Engineer: The binder covers a patch of strand, helix and loops on a bacterial CRM domain-containing protein. The target sequence is: MTGAQRAEFRKAANTLKPIFQIGKEDIGENLIKSVDEALTKRELIKLAVLETSSLTAKEAAAALAERTGAEMIQCIGRKFVLYRQKPEE

The starting 90-residue minibinder is: SRIRNRRTLRRTRRLIRQATRLHRRVQRMNQRARDPVAADDLNFQLKQIAEAQVMYQEALQTDDPKAFHDAEDLSEATVEILSDIEADLQ

The two are predicted to dock like this:
């Protein structure tokens, strides 16, 4: 991903609302499956890390990005944004 | 304090009820819209409502300030996300 592409995705990320919350189960298989499916349909998603999670937002973003093959675009406070290019149709 | 804990528990109970009604309403909207992305999001949030109910019961039993806060935090996030899904479908 180029610096220009990353900047464009960060701009889009600013208006996203979280669709997943990460809580006590941290990065569980159900979350991973749901995130994988969401990335396939949306490419760009935002998640919120609750205080009940044992992970920081950066830790959660890194773990989930690795498990789903996504890139972390933005991590601000306790929210982060992942990107993964969806297959062409 | 016990007074603050009771206010947090009452707020958490209210948020869980709100999330449940909101989930039902948004699910009905999506039966018409047939948006598969929204359907997946709603299924995930239904699991979060169930978890919030469990956390609420645990908080009642433990009387632990962290348990009250955790239950409230999950419930509030769930309502917020469901409200955003509703707005997207309107």
């Amino acid at each position: 991903m180029t610096g220009a592409q990353r900047a464009e995705f960060r701009k889009a990320a600013n208006t996203l609302k979280p669709i997943f919350q990460i809580g006590k189960e941290d990065i569980g298989e159900n979350l991973i499956k749901s995130v994988d499916e969401a990335l396939t349909k949306r490419e760009l998603i935002k998640l919120a890390v609750l205080e009940t999670s044992s992970l920081t937002a950066k830790e959660a973003a890194a773990a989930l990005a690795e498990r789903t093959g996504a890139e972390m675009i933005q991590c601000i406070g306790r929210k982060f944004v992942l990107y993964r290019q969806k297959p062409e149709e | 304090s016990r007074i603050r804990n009771r206010r947090t528990l009452r707020r958490t109970r209210r948020l869980i009820r709100q999330a449940t009604r909101l989930h039902r309403r948004v699910q009905r909207m999506n039966q018409r819209a047939r948006d598969p992305v929204a359907a997946d999001d709603l299924n995930f949030q239904l699991k979060q409502i169930a978890e919030a109910q469990v956390m609420y019961q645990e908080a009642l039993q433990t009387d632990d300030p962290k348990a009250f806060h955790d239950a409230e935090d999950l419930s509030e996030a769930t309502v917020e996300i469901l409200s955003d899904i509703e707005a997207d479908l309107q």

Analyst: Its second and third helices face that patch. Every structure and binding outcome here is computed, not measured.

Engineer: The first round is p.Asp41Glu/p.Ala77Trp. Binder Asp41 forms a salt bridge with target Arg42, and Ala77 rests on target Leu50. How does the variant rank against the start?

Analyst: Far below it in predicted binding. No reliable pose emerges, so contacts cannot explain why. Tryptophan may be too bulky, but neither mutation is isolated.

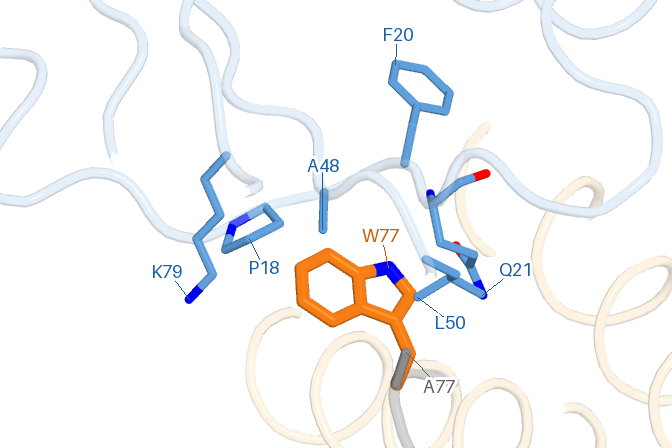
Mutation p.Ala77Trp overlaid on the earlier pose, with the old side chain gray, the new one orange and target residues, including Gln21 and Leu50, blue. Each close-up shows one of several predicted models, with close polar atoms joined by dashes; some don't hold up in repeat predictions, and the text doesn't count them.

Engineer: Binder Leu74 also lies against target Leu50. Is p.Leu74Phe predicted to bind more strongly?

Analyst: No, far more weakly, again without a dependable pose. The ring may not fit.

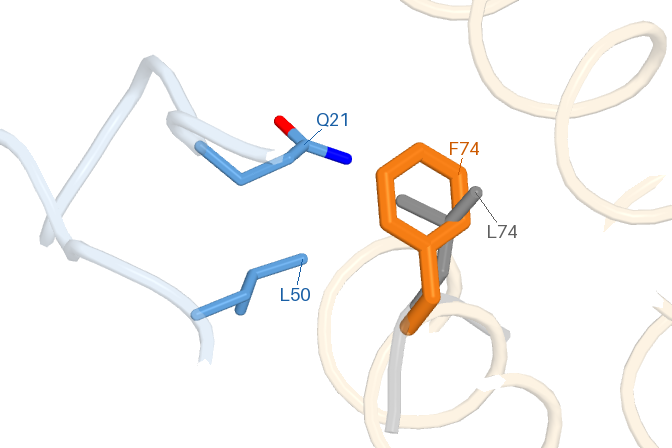
Mutation p.Leu74Phe overlaid on the earlier pose, with target Gln21 and Leu50.

Engineer: Binder Glu51, in helix two, has no stable target contact. Where does p.Glu51Leu stand?

Analyst: Far ahead in predicted binding, and it becomes the working design. Leucine only grazes target Glu25, so the gain may come from removing a negative charge near that acid. Binder Asp70 also gains a salt bridge to target Lys24.

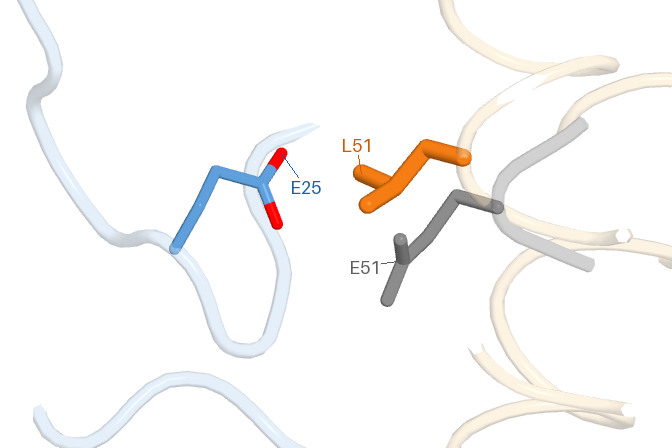
Mutation p.Glu51Leu with target Glu25.

Engineer: Binder Asp40 pairs with target Lys41, while Asp73 touches target Leu50 and Thr52 and hydrogen-bonds to the target's Glu51 backbone. What's the outcome of p.Asp40Ile/p.Asp73Glu?

Analyst: A predicted improvement, and both are kept. Isoleucine lies against target Glu37, Ala38 and Lys41. The longer glutamate adds hydrogen bonds to target Thr52, despite the like charge of target Glu51 nearby. Either could account for the gain.

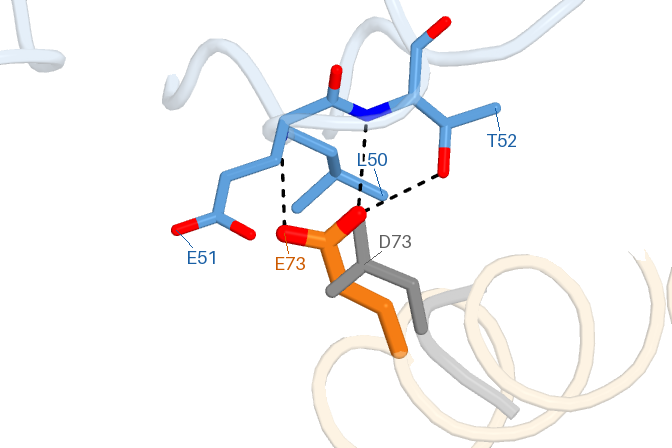
Mutation p.Asp73Glu with target Leu50, Glu51 and Thr52.

Engineer: Binder Ala77 touches target Gln21 and Leu50, and binder Thr78 hydrogen-bonds to that glutamine. How does p.Ala77Ser/p.Thr78Ile rank?

Analyst: Below the working design, by prediction. Serine gains a hydrogen bond to target Gln21, but isoleucine loses one and hardly reaches it. The new bond may be a poor substitute.

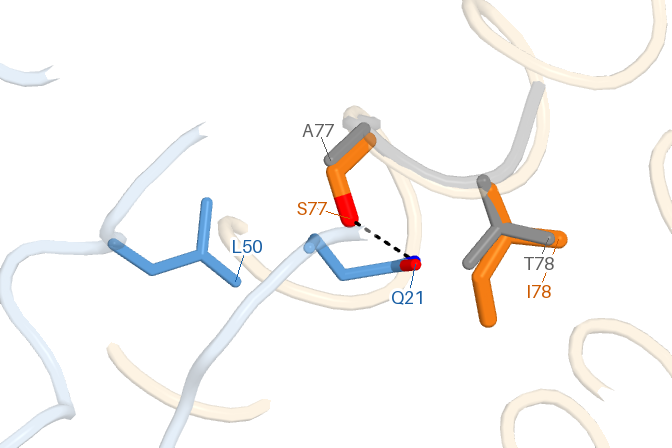
Mutations p.Ala77Ser/p.Thr78Ile with target Gln21 and Leu50.

Engineer: Binder Phe44 sits on target Phe20, Leu31 and Ser34, and Ile81 covers target Ile19 through Gln21. Is p.Phe44Tyr/p.Ile81Glu expected to bind more strongly?

Analyst: No, far more weakly. Tyrosine hydrogen-bonds to the target's Gln21 backbone, while glutamate retains only target Ile19. A charge on this largely nonpolar patch is plausibly costly, though this round cannot separate the two.

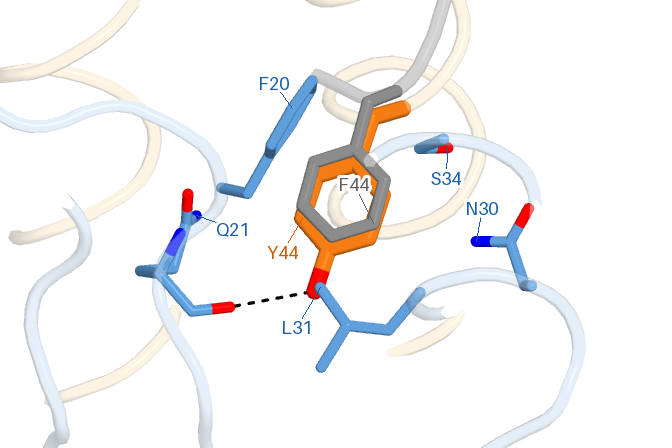
Mutation p.Phe44Tyr with target Phe20, Gln21 and Leu31.

Engineer: Binder Phe68 makes no lasting target contact. Where does p.Phe68Ile stand?

Analyst: Level in predicted binding, and it is not kept. Isoleucine also stays off the target, which probably explains that.

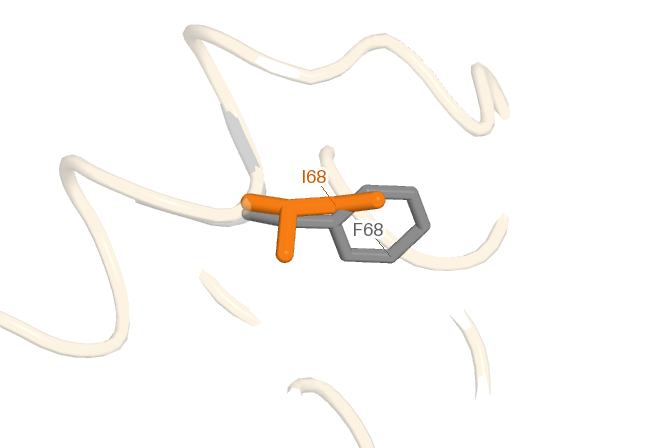
Mutation p.Phe68Ile, with no target residue close enough to draw.

Engineer: What's the outcome of p.Phe44Trp/p.Glu73Tyr, replacing the ring on target Phe20 and the acid bonded to target Glu51 and Thr52?

Analyst: A large predicted reduction. Tryptophan keeps the ring's neighbours and bonds to the target's Ile19 backbone. Tyrosine touches target Ala48 and Leu50 but loses glutamate's hydrogen bonds, and binder Gln45 loses its bond to target Gln21. The added bulk may disturb these polar contacts.

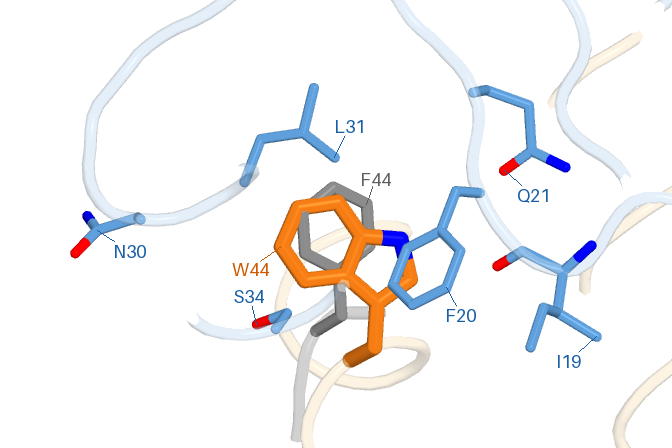
Mutation p.Phe44Trp with target Ile19, Phe20, Leu31 and Ser34.

Engineer: Binder Gln45 hydrogen-bonds to the target's Gln21 and Ile19 backbone. How does p.Gln45Val rank?

Analyst: Far lower in predicted binding, with no trustworthy pose. Valine's short, nonpolar side chain can make neither bond, which is the likely cause.

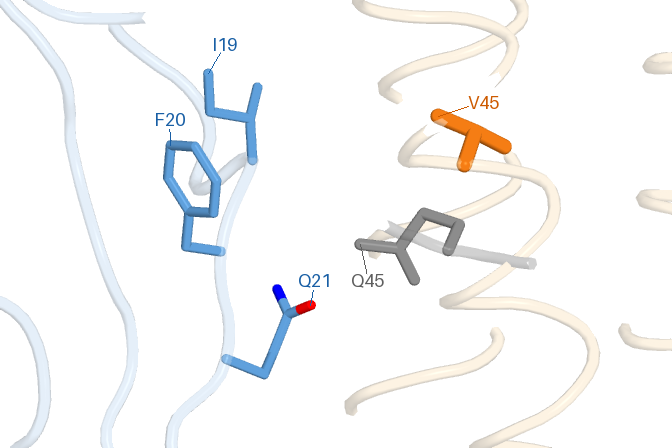
Mutation p.Gln45Val with target Ile19, Phe20 and Gln21.

Engineer: Binder Asp84 leans on target Lys17. Is p.Asp84Ser predicted to bind more strongly?

Analyst: No, it appears comparable and is not adopted. Serine only brushes the lysine, suggesting that contact contributes little.

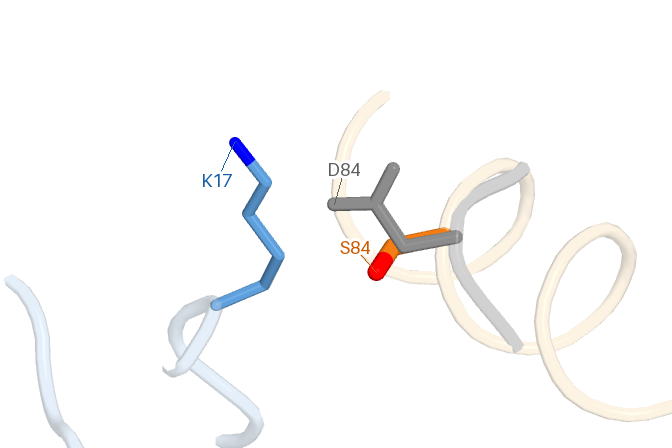
Mutation p.Asp84Ser with target Lys17.

Engineer: Binder Leu74 now touches target Gln21, and Ile81 spans target Ile19 through Gln21. Where does p.Leu74Ser/p.Ile81Lys stand?

Analyst: Far behind the working design, as modelled. Serine scarcely reaches the target, lysine finds no stable partner, and binder Gln45 loses its backbone bond. Giving up two hydrophobic side chains probably loosens the interface.

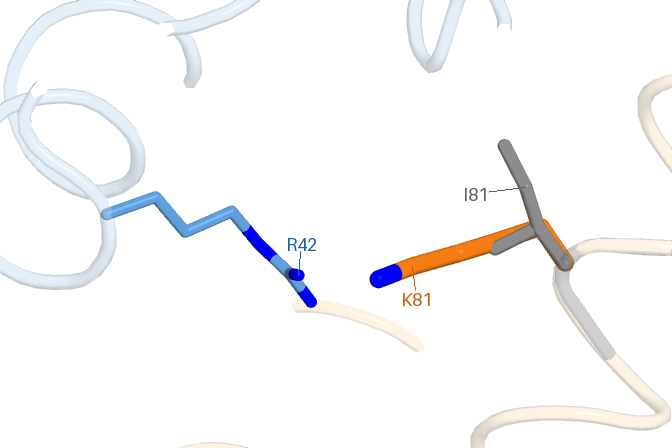
Mutation p.Ile81Lys with target Arg42, the old binder overlaid on the new pose.

Engineer: Binder Asp41 touches target Ile19 and pairs with target Arg42, while Asp84 meets target Lys17. What's the outcome of p.Asp41Ala/p.Asp84Gly?

Analyst: A predicted improvement, and both carry forward. Alanine keeps target Ile19 without the salt bridge, and glycine grazes target Lys17. Binder Ile40 gains target Phe20, and binder Asp88 pairs with that lysine. Smaller residues may let their neighbours settle closer, though neither earns the credit alone.

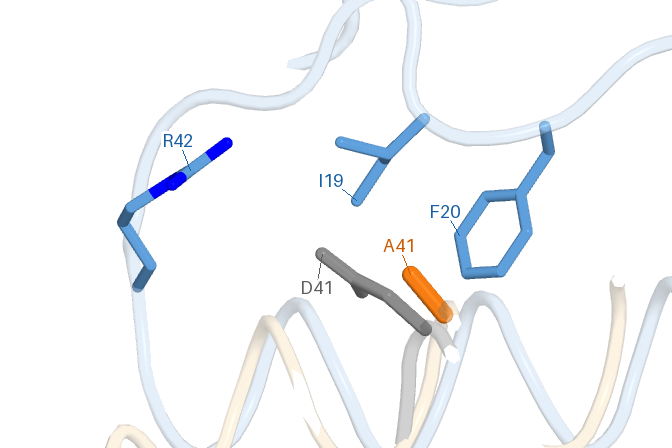
Mutation p.Asp41Ala with target Ile19, Phe20 and Arg42.

Engineer: Binder Gln48 rests on target Gln21, and Asp70 hydrogen-bonds to target Thr52. How does p.Gln48Ala/p.Asp70Gly rank?

Analyst: Level by prediction, so neither is kept. Both contacts fade, perhaps offset by new ones from binder Phe44 and Lys47 to target Asn30.

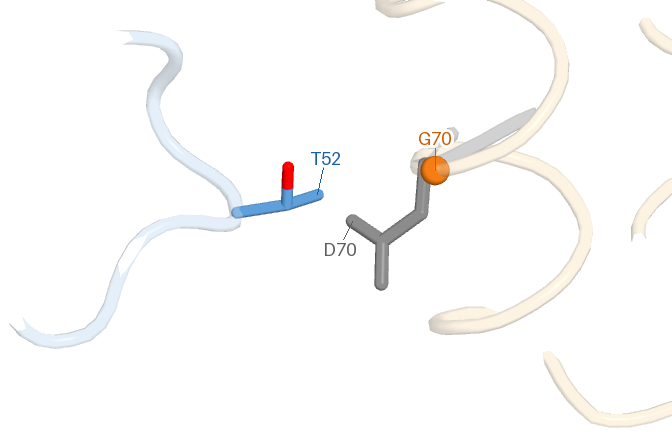
Mutation p.Asp70Gly with target Thr52.

Engineer: In the working design, Lys47 just brushes target Asn30. Is p.Lys47Leu expected to bind more strongly?

Analyst: No, about equally, and lysine stays. Leucine sits against the asparagine, but a polar partner probably offers it little.

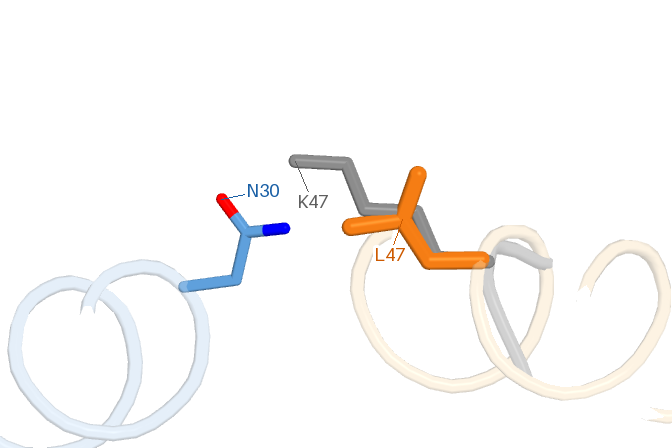
Mutation p.Lys47Leu with target Asn30.

Engineer: Binder Val37 touches target Lys41 and Arg42. Where does p.Val37Leu/p.Lys47Thr stand, which also replaces that lysine near target Asn30?

Analyst: Level in predicted binding, and it is set aside. Leucine meets target Ile19, Ala38 and Arg42, and threonine hydrogen-bonds to target Asn30. These may be exchanges of similar worth.

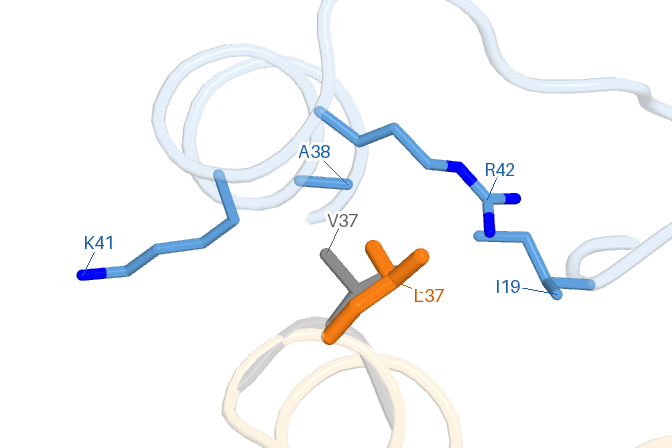
Mutation p.Val37Leu with target Ile19, Ala38, Lys41 and Arg42.

Engineer: Binder Thr78 bonds to target Gln21, and Ile81 now covers target Pro18 through Gln21. What's the outcome of p.Thr78Phe/p.Ile81Trp?

Analyst: A large predicted reduction. Phenylalanine holds no target contact, and tryptophan keeps only target Ile19. The rings may be too large to seat here.

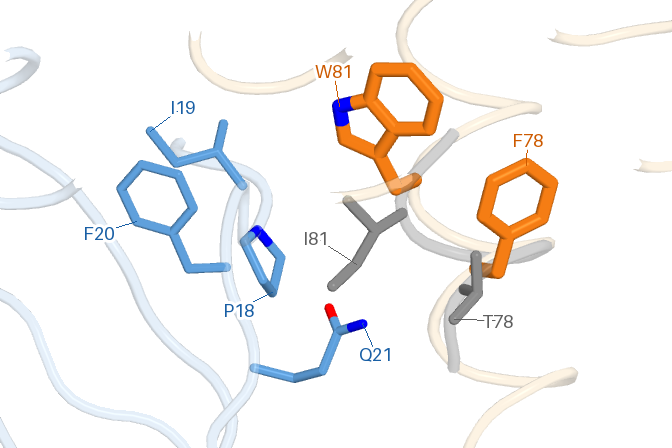
Mutations p.Thr78Phe/p.Ile81Trp with target Pro18 through Gln21.

Engineer: Binder Phe44 rests on target Phe20 and Leu31. How does p.Phe44Tyr rank alone?

Analyst: Level by prediction, so phenylalanine stays. Tyrosine keeps both contacts, adds target Asn30 and Ser34, and bonds to the target's Gln21 backbone. That points to p.Ile81Glu as the cause of their earlier joint loss, although the working design has since changed.

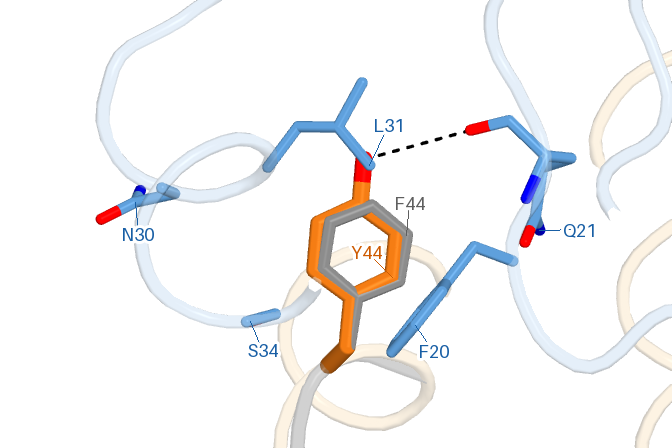
Mutation p.Phe44Tyr with target Phe20, Gln21, Asn30, Leu31 and Ser34.

Engineer: Which design ranks best overall?

Analyst: The one carrying p.Asp40Ile/p.Asp41Ala/p.Glu51Leu/p.Asp73Glu/p.Asp84Gly, predicted to bind far better than the start, with a confidently modelled interface. Its sequence is: SRIRNRRTLRRTRRLIRQATRLHRRVQRMNQRARDPVAAIALNFQLKQIALAQVMYQEALQTDDPKAFHDAEELSEATVEILSGIEADLQ

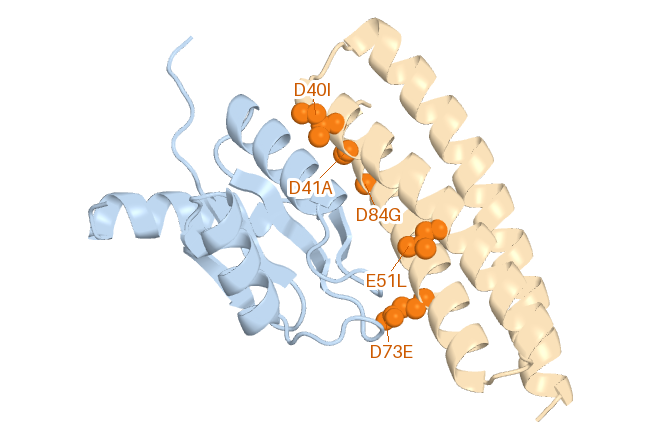
The whole final complex, with the target pale blue, the binder pale orange and side chains that differ from the start as orange spheres.

Engineer: What does this target want from a binder?

Analyst: The predictions favor nonpolar cover around target Ile19 and Phe20, supplied by binder Ile40, a small Ala41, Ile81, and phenylalanine or tyrosine at 44. Alongside, they favor hydrogen bonds from binder Gln45 and Thr78 to target Gln21, and from binder Glu73 to the target's Glu51 and Thr52 backbone. Leucine is preferred to glutamate at binder position 51, near target Glu25, and to phenylalanine at 74. Binder positions 37, 47, 48, 68, 70 and 84 tolerate the changes tried.

They disfavor losing the hydrogen bonds of binder Gln45. On evidence from paired mutations only, they also disfavor charge at binder position 81 and large rings at 73, 77, 78 or 81.